Biochemist: The target is coactosin-like protein: MPHNVDREGVENAYENVRNDTSKETWALFGYSDNEQIVHLKSGVDYCDFLGAFADDQRLYGFARIETGDEMSKRAKFVFITWIGDNVSPLKKAKVSTDKGNVKHYIMNFAIEVLTSDVNDLKYETLQSQVDKVGGAHYGTGK

The starting minibinder is: GREEARRFLRRFYRRYRRARDRDERDDLFYDLYRFLKDNDFGFFDDDDDDDEEDFLYFRAILLNFSSRQIRQFLIELLEEAR

The two are predicted to dock like this:
């Protein structure tokens, strides 16, 4: 069990984004003053999601992306690991393990993205990436 | 202990500065990852099939570091080890 993750908050936000009857299409997670990874915010407007990624933050995001054509629209999910450019190198490196701890509770998504550039997170960009893979994938040890 | 860590990290940085290609740097990053994990730096706590995934993310992060950021990373590691 990951000691540095607020399980209840993270699980609840994750489930709300996956839930087809919820309006929420994204959730953000980040670090509390105690270095615990907690749910920070959820929302419906993708522009608000993009606006949260700051150069001095380590953030994890989970977002619902619509794919397909008019005849076969479907929802796919993206896991985002954001490491702001101004974060200390030690804190940046610690994300390698912290990301895995978050993924204990955010288990199902089509792709994951590691970035410090908000242009990589634009809706159309993620939509294109999700279209290319065509399905959900889970992290494996290989 | 701490003196062994200092010797390892100094040798790592010297080798990093002299590395000629990505393959040499990948090998060095793997050695560093194993050293940090094996010496219980509290940095990597997964112990199962996640080791390869954790290393790949660790490597991806460190490959984007400049030499100055690598040096700062090592300094911060030594500070935390106190």
């Amino acid at each position: 069990m990951p000691h540095n993750v607020d399980r209840e908050g993270v699980e609840n936000a994750y489930e709300n984004v996956r839930n087809d009857t919820s309006k929420e299409t994204w959730a953000l997670f980040g670090y509390s003053d105690n270095e615990q990874i907690v749910h920070l915010k959820s929302g419906v407007d993708y522009c608000d999601f993009l606006g949260a990624f700051a150069d001095d933050q380590r953030l994890y995001g989970f977002a619902r992306i619509e794919t397909g054509d008019e005849m076969s629209k479907r929802a796919k999910f993206v896991f985002i690991t954001w490491i702001g450019d101004n974060v200390s190198p030690l804190k940046k490196a610690k994300v390698s393990t912290d990301k895995g701890n978050v993924k204990h509770y955010i288990m199902n998504f089509a792709i994951e993205v590691l970035t410090s550039d908000v242009n990589d997170l634009k809706y159309e960009t993620l939509q294109s990436q999700v279209d290319k893979v065509g399905g959900a994938h889970y992290g494996t040890g290989k | 202990g701490r003196e062994e860590a200092r010797r390892f990290l100094r040798r790592f940085y010297r080798r990093y500065r002299r590395a000629r290609d990505r393959d040499e740097r990948d090998d060095l990053f793997y050695d560093l990852y194993r050293f940090l994990k094996d010496n219980d730096f509290g940095f990597f706590d997964d112990d199962d099939d996640d080791d390869e995934e954790d290393f790949l993310y660790f490597r991806a992060i460190l490959l984007n570091f400049s030499s100055r950021q690598i040096r700062q990373f090592l300094i911060e590691l030594l500070e935390e080890a106190r």

Structural biologist: All the structures and outcomes here are computed predictions, not measurements from an assay.

Biochemist: The first mutant makes the binder edits F43E and I61V. What happens?

Structural biologist: It is expected to hurt, so the starting design remains the baseline. F43, in a loop, lies against the target's L90, A93 and K94, with a backbone hydrogen bond to T97. Glutamate trades these for a hydrogen bond to target H3. In helix 3, I61 touches the target's I83, K92 and S96, while the shorter valine reaches only K92. Either loss of nonpolar contact could be responsible.

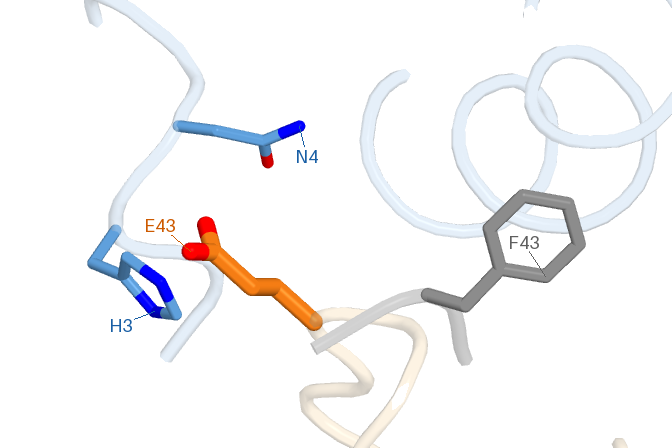
F43E near target H3 and N4, with the old binder laid onto the new pose, the old side chain gray, the new one orange and target residues blue. In every panel, a dashed line is a polar contact in that particular model; the text goes by what most predictions agree on, which may be fewer bonds.

Biochemist: What about F43I with Q72L?

Structural biologist: No real change is expected, and the baseline stays. Of the phenylalanine's partners, isoleucine keeps only target L90, and leucine at 72, in helix 4, touches target P89 as glutamine does. Binder D54 gains contact with target T97, while binder E80 loses its salt bridge to K94. Gains and losses may cancel.

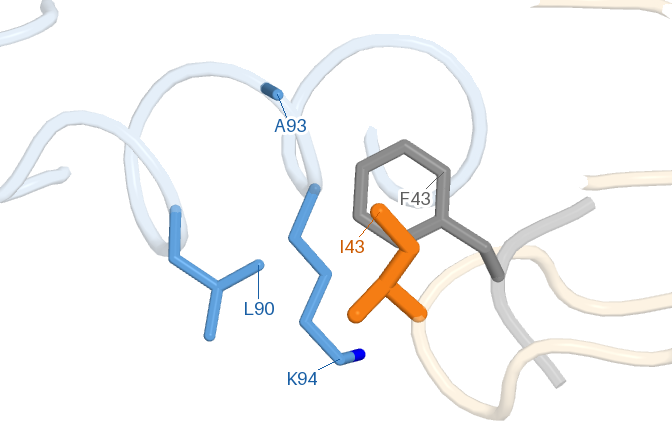
F43I beside target L90, A93 and K94.

Biochemist: And A60E with L63S, both in helix 3?

Structural biologist: This pair is expected to help and becomes the baseline. A60 has no steady target contact, but the longer glutamate reaches L114 on a target strand. Position 63 has none before or after. Elsewhere, binder Y57 gains a hydrogen bond to target K103 and I61 reaches V95, though binder E53 loses its salt bridge to K99 and E76 its hydrogen bond to S88. The wider footprint plausibly matters, but neither edit is tested alone.

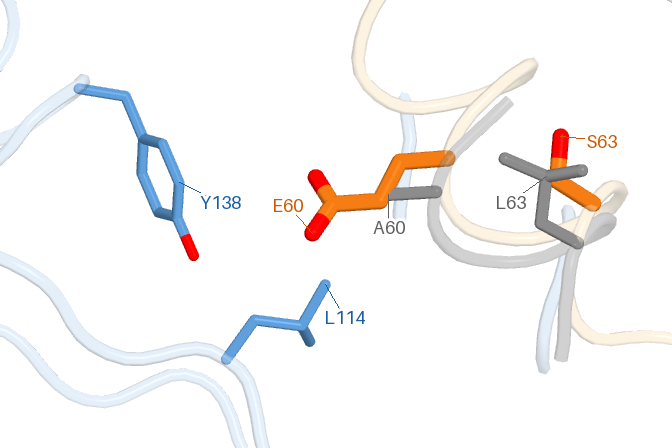
A60E and L63S, with target L114 and Y138.

Biochemist: On that baseline, how do F65L and Q72L fare?

Structural biologist: They are expected to hurt badly, and the binder sits differently. F65, in the loop after helix 3, rests against the target's P89 and K92. Leucine meets A93 instead, and position 72 loses P89. Since Q72L appears earlier in a neutral pair, I suspect the missing ring, whose flat face suits proline and the lysine's carbon chain.

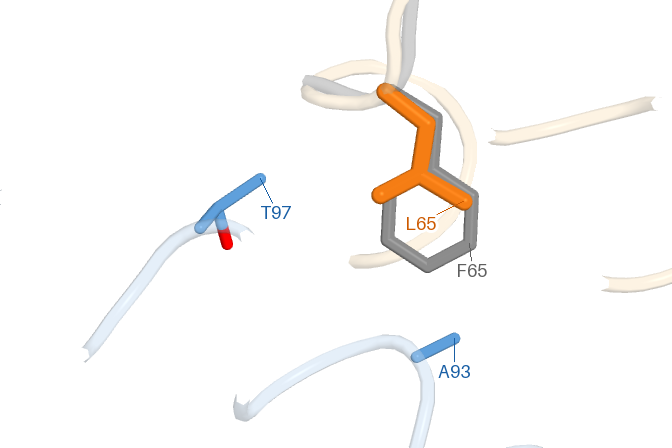
F65L with target A93 and T97, the old binder laid onto the new pose.

Biochemist: Suppose the edits are F43Q and F58S.

Structural biologist: Expect them to hurt severely. In the baseline, F43 touches target K94 and bonds through its backbone to T97, while F58, in helix 3, just grazes A93 and S96. The mutant cannot be placed reliably, so its contacts are unknown. Swapping both rings for polar groups might weaken the binder's own core as well as its interface.

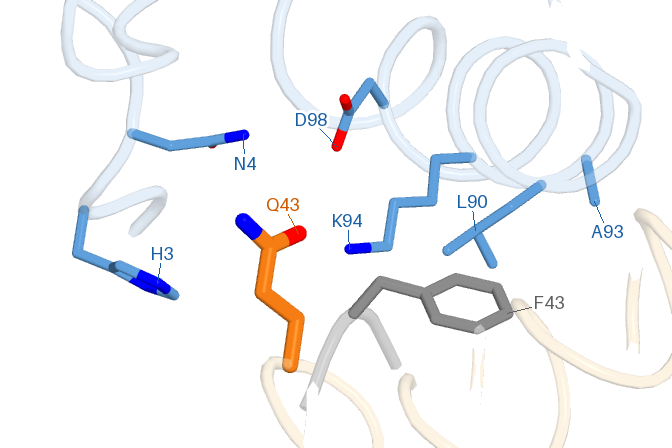
F43Q with target H3, N4, L90, A93, K94 and D98.

Biochemist: What do F44L and D54L do?

Structural biologist: They should make little difference, and neither is kept. Loop residue F44 only brushes the target's S96 and T97, and leucine brushes T97. In helix 3, leucine at 54 keeps the aspartate's contact with T97 and adds S96, but binder E53 loses its salt bridge to K103. Extra hydrophobicity may earn little against these small polar residues.

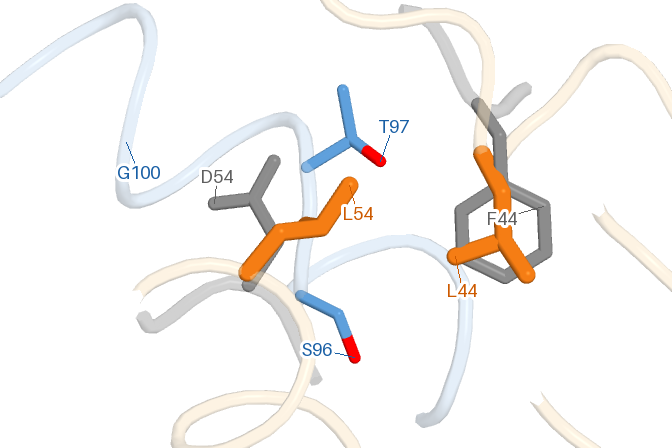
D54L and F44L near target S96, T97 and G100.

Biochemist: How about F58N with Q69A?

Structural biologist: That is expected to hurt a great deal, with no dependable placement of the binder. The edits remove the ring that skims target A93 and S96, and the helix 4 glutamine that touches P89. Both mutants with a small polar residue at 58 fare very poorly, so F58 may support the binder's fold, though each has another edit too.

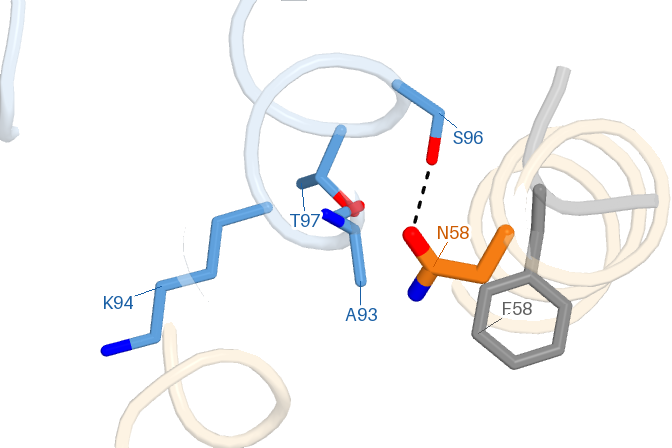
F58N with target A93, K94, S96 and T97.

Biochemist: And F43Y together with F65L?

Structural biologist: The pair is expected to hurt heavily, and the binding arrangement is uncertain. Tyrosine adds a hydroxyl to the ring beside target K94, while leucine removes the ring against P89 and K92. F65L is common to this and the earlier displaced mutant, which casts suspicion on it without clearing F43Y.

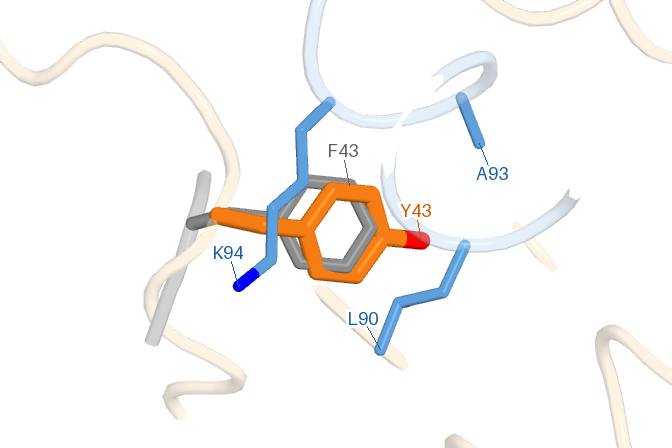
F43Y laid onto the baseline's pose, with target L90, A93 and K94.

Biochemist: What comes of Y57S and I61M, in helix 3?

Structural biologist: They are expected to hurt. Y57 lies along the target's S96 and K99 and hydrogen bonds to K103, whereas serine hardly reaches S96. Methionine keeps K92 and S96 but misses I83 and V95, which the branched isoleucine touches. Binder E60 also loses L114, although E76 regains its bond to S88. Thinner packing along this helix is the likely cost.

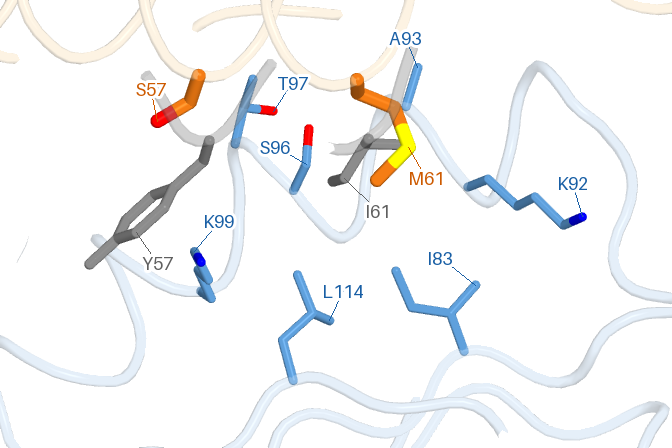
I61M and Y57S with target I83, K92, A93, S96, T97, K99 and L114.

Biochemist: What if D45E is paired with E80H?

Structural biologist: This mutant is expected to hurt. Loop residue D45 has no steady contact, and glutamate reaches target H3 and hydrogen bonds to it. But E80, in helix 4, touches L90 and forms a salt bridge with K94, while histidine merely grazes L90. The backbone bond from binder F43 to T97 goes too. The new contact apparently cannot offset these combined losses.

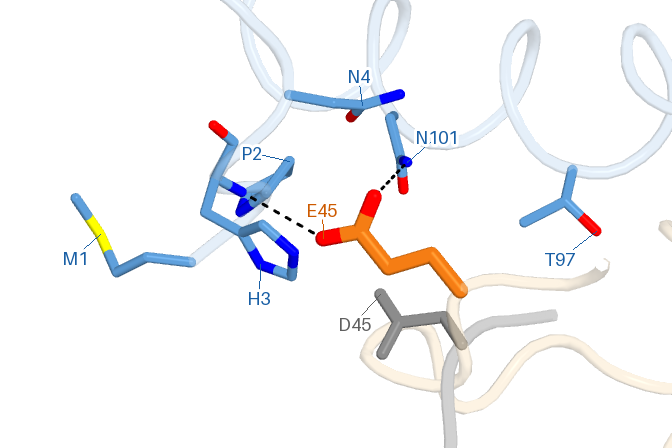
D45E with target M1, P2, H3, N4, T97 and N101.

Biochemist: And Q69E with E80T?

Structural biologist: The expected result is about level, so the baseline stands. Glutamate at 69 keeps the contact with target P89, and its negative charge adds a salt bridge to K92. The short threonine at 80 gives up the bridge to K94 and most contact with L90. One charge pair may stand in for the other, or neither may count for much.

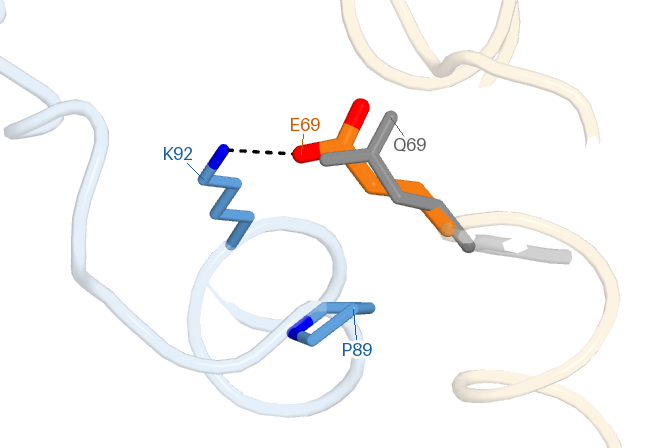
Q69E beside target P89 and K92.

Biochemist: What is the outlook for F43I with E76L?

Structural biologist: It is expected to hurt sharply. Isoleucine touches the target's L90 and K94, without the backbone bond to T97. E76, in helix 4, touches L90 and hydrogen bonds to its backbone, which a leucine side chain cannot do. Binder E80 loses its bridge to K94, while D45 gains a bond to N101. F43I is tolerated in an earlier pair, so I suspect E76L: glutamate can cap exposed backbone at the start of the target's helix.

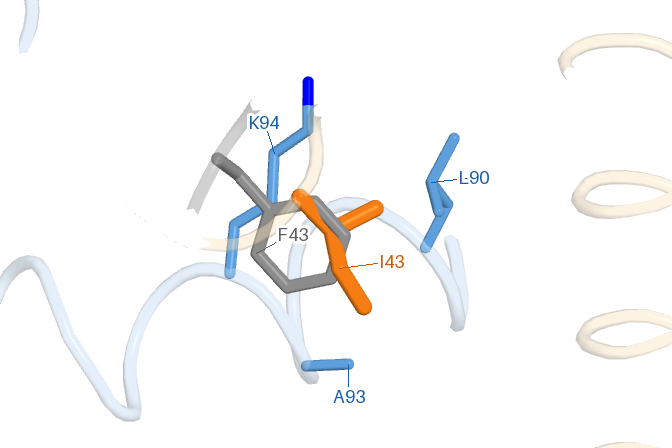
F43I with target L90, A93 and K94.

Biochemist: How do F43Y and E60Q compare with the baseline?

Structural biologist: Together they are expected to hurt. Tyrosine still touches target K94 but lacks the backbone bond to T97. Glutamine keeps the contact with L114, and binder F44 picks up K94. With so little altered, the contacts don't say whether the added hydroxyl or the lost charge is responsible.

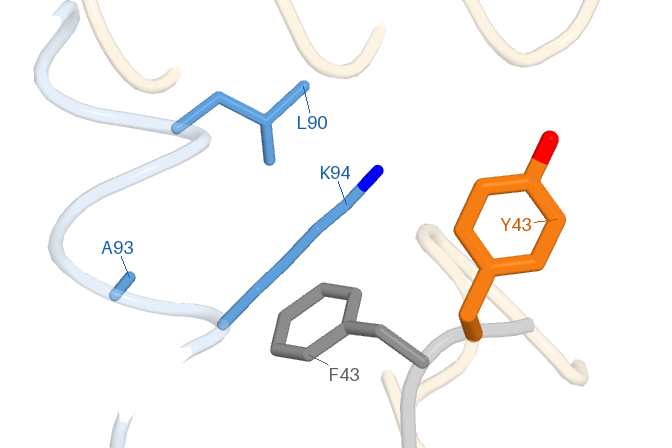
F43Y near target L90, A93 and K94.

Biochemist: What about L62I and F65E?

Structural biologist: They are expected to hurt greatly, and the prediction settles on no trustworthy arrangement. In the baseline, helix 3's L62 touches target A93, and F65 covers P89 and K92. Glutamate could in principle pair with that lysine, but it offers no broad nonpolar face. Isoleucine, branching nearer the backbone, could also disturb the helix's packing.

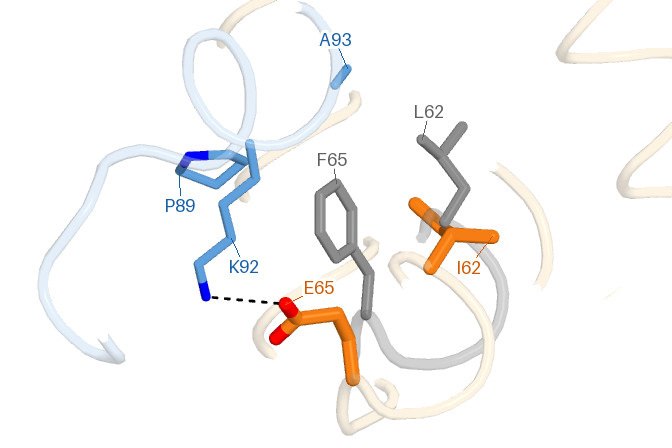
F65E and L62I with target P89, K92 and A93.

Biochemist: And D46P with N64R?

Structural biologist: These are expected to help, and both enter the baseline. Neither original residue has a steady target contact, nor does the proline in the loop. Arginine, however, extends from helix 3 to lie against target L114 and hydrogen bond to its backbone. Binder F43 loses its backbone bond to T97 but now touches L90 and A93 as well as K94. The arginine's reach is the visible explanation, though proline may contribute by stiffening the loop.

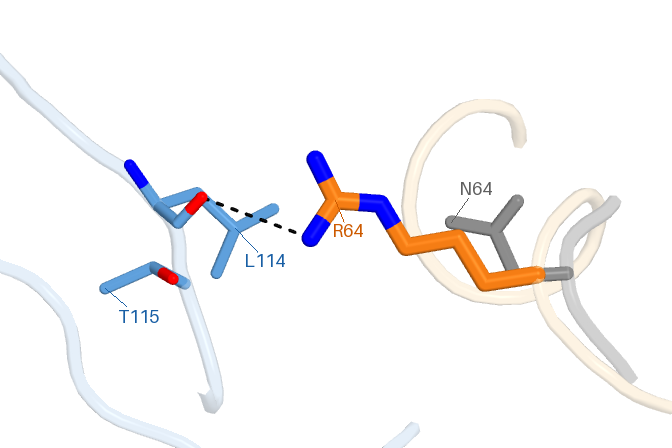
N64R beside target L114 and T115.

Biochemist: From there, what do Y57W and Q69E give?

Structural biologist: Little change is expected, so they are not carried forward. Tryptophan keeps the target's S96 and K99 and spreads to E112 and L114, but lacks the tyrosine's hydrogen bond to K103. Glutamate at 69 again touches P89 and pairs with K92. More contacts do not automatically make a better design.

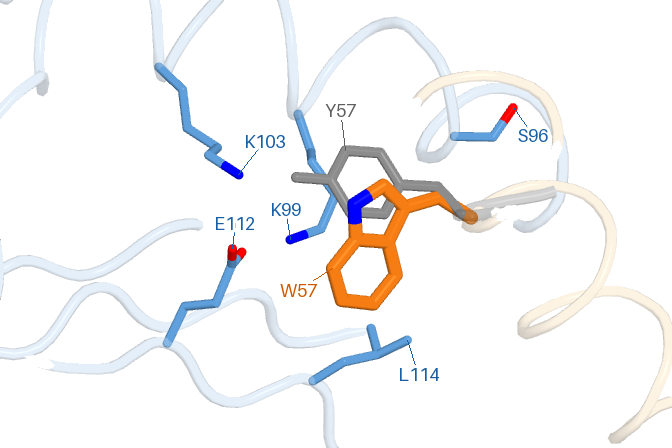
Y57W with target S96, K99, K103, E112 and L114.

Biochemist: And F43H with Y57Q?

Structural biologist: This combination is expected to hurt considerably. Histidine scarcely meets target K94, where phenylalanine covers L90, A93 and K94. Glutamine keeps S96 and K99, and hydrogen bonds to K99 instead of K103. Binder F44 and the backbone of G42 pick up K94, apparently without compensating. Both positions probably prefer a larger, less polar surface.

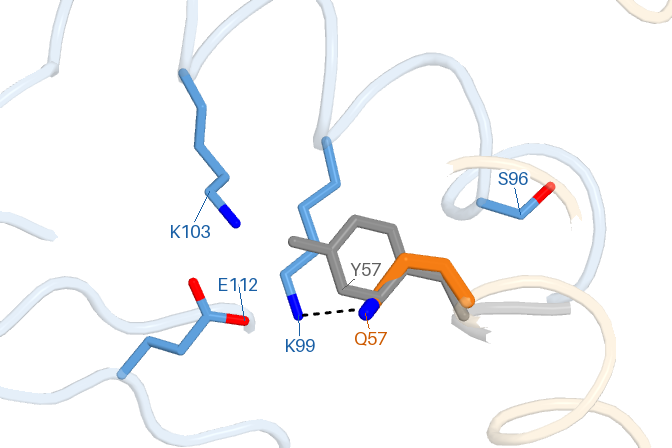
Y57Q with target S96, K99, K103 and E112.

Biochemist: Which design is best overall?

Structural biologist: The one carrying A60E, L63S, D46P and N64R. It is predicted to be far better than the start, with a confidently modelled interface.

Its sequence is: GREEARRFLRRFYRRYRRARDRDERDDLFYDLYRFLKDNDFGFFDPDDDDDEEDFLYFREILSRFSSRQIRQFLIELLEEAR

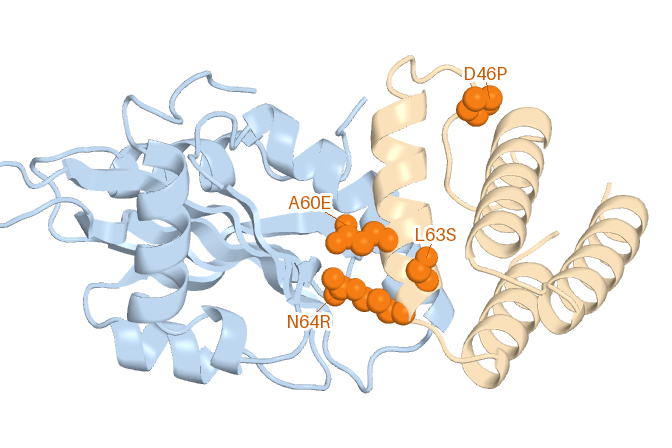
The whole final complex, with the target pale blue, the binder pale orange and side chains that differ from the start as orange spheres.

Biochemist: So what does this target want from a binder?

Structural biologist: The predictions favor nonpolar cover along the target's helical stretch from P89 to K99. On the binder, that means phenylalanine at 65 against P89 and K92, F73 against P89, L90 and A93, and isoleucine at 61 reaching I83 and V95. Position 43 does best with phenylalanine, though isoleucine passes in one pairing. Position 57 suits a large aromatic, tyrosine or tryptophan, and F58 seems worth keeping despite its modest contact.

Around that center, they favor long polar side chains: E76 bonding to the backbone of target L90, and E60 and R64 reaching L114. Salt bridges to the target's lysines look more negotiable. Avoid small or polar replacements for the aromatics, leucine at 65 or 76, and valine or methionine at 61. Because the edits all come in pairs, these preferences for individual positions remain inferences.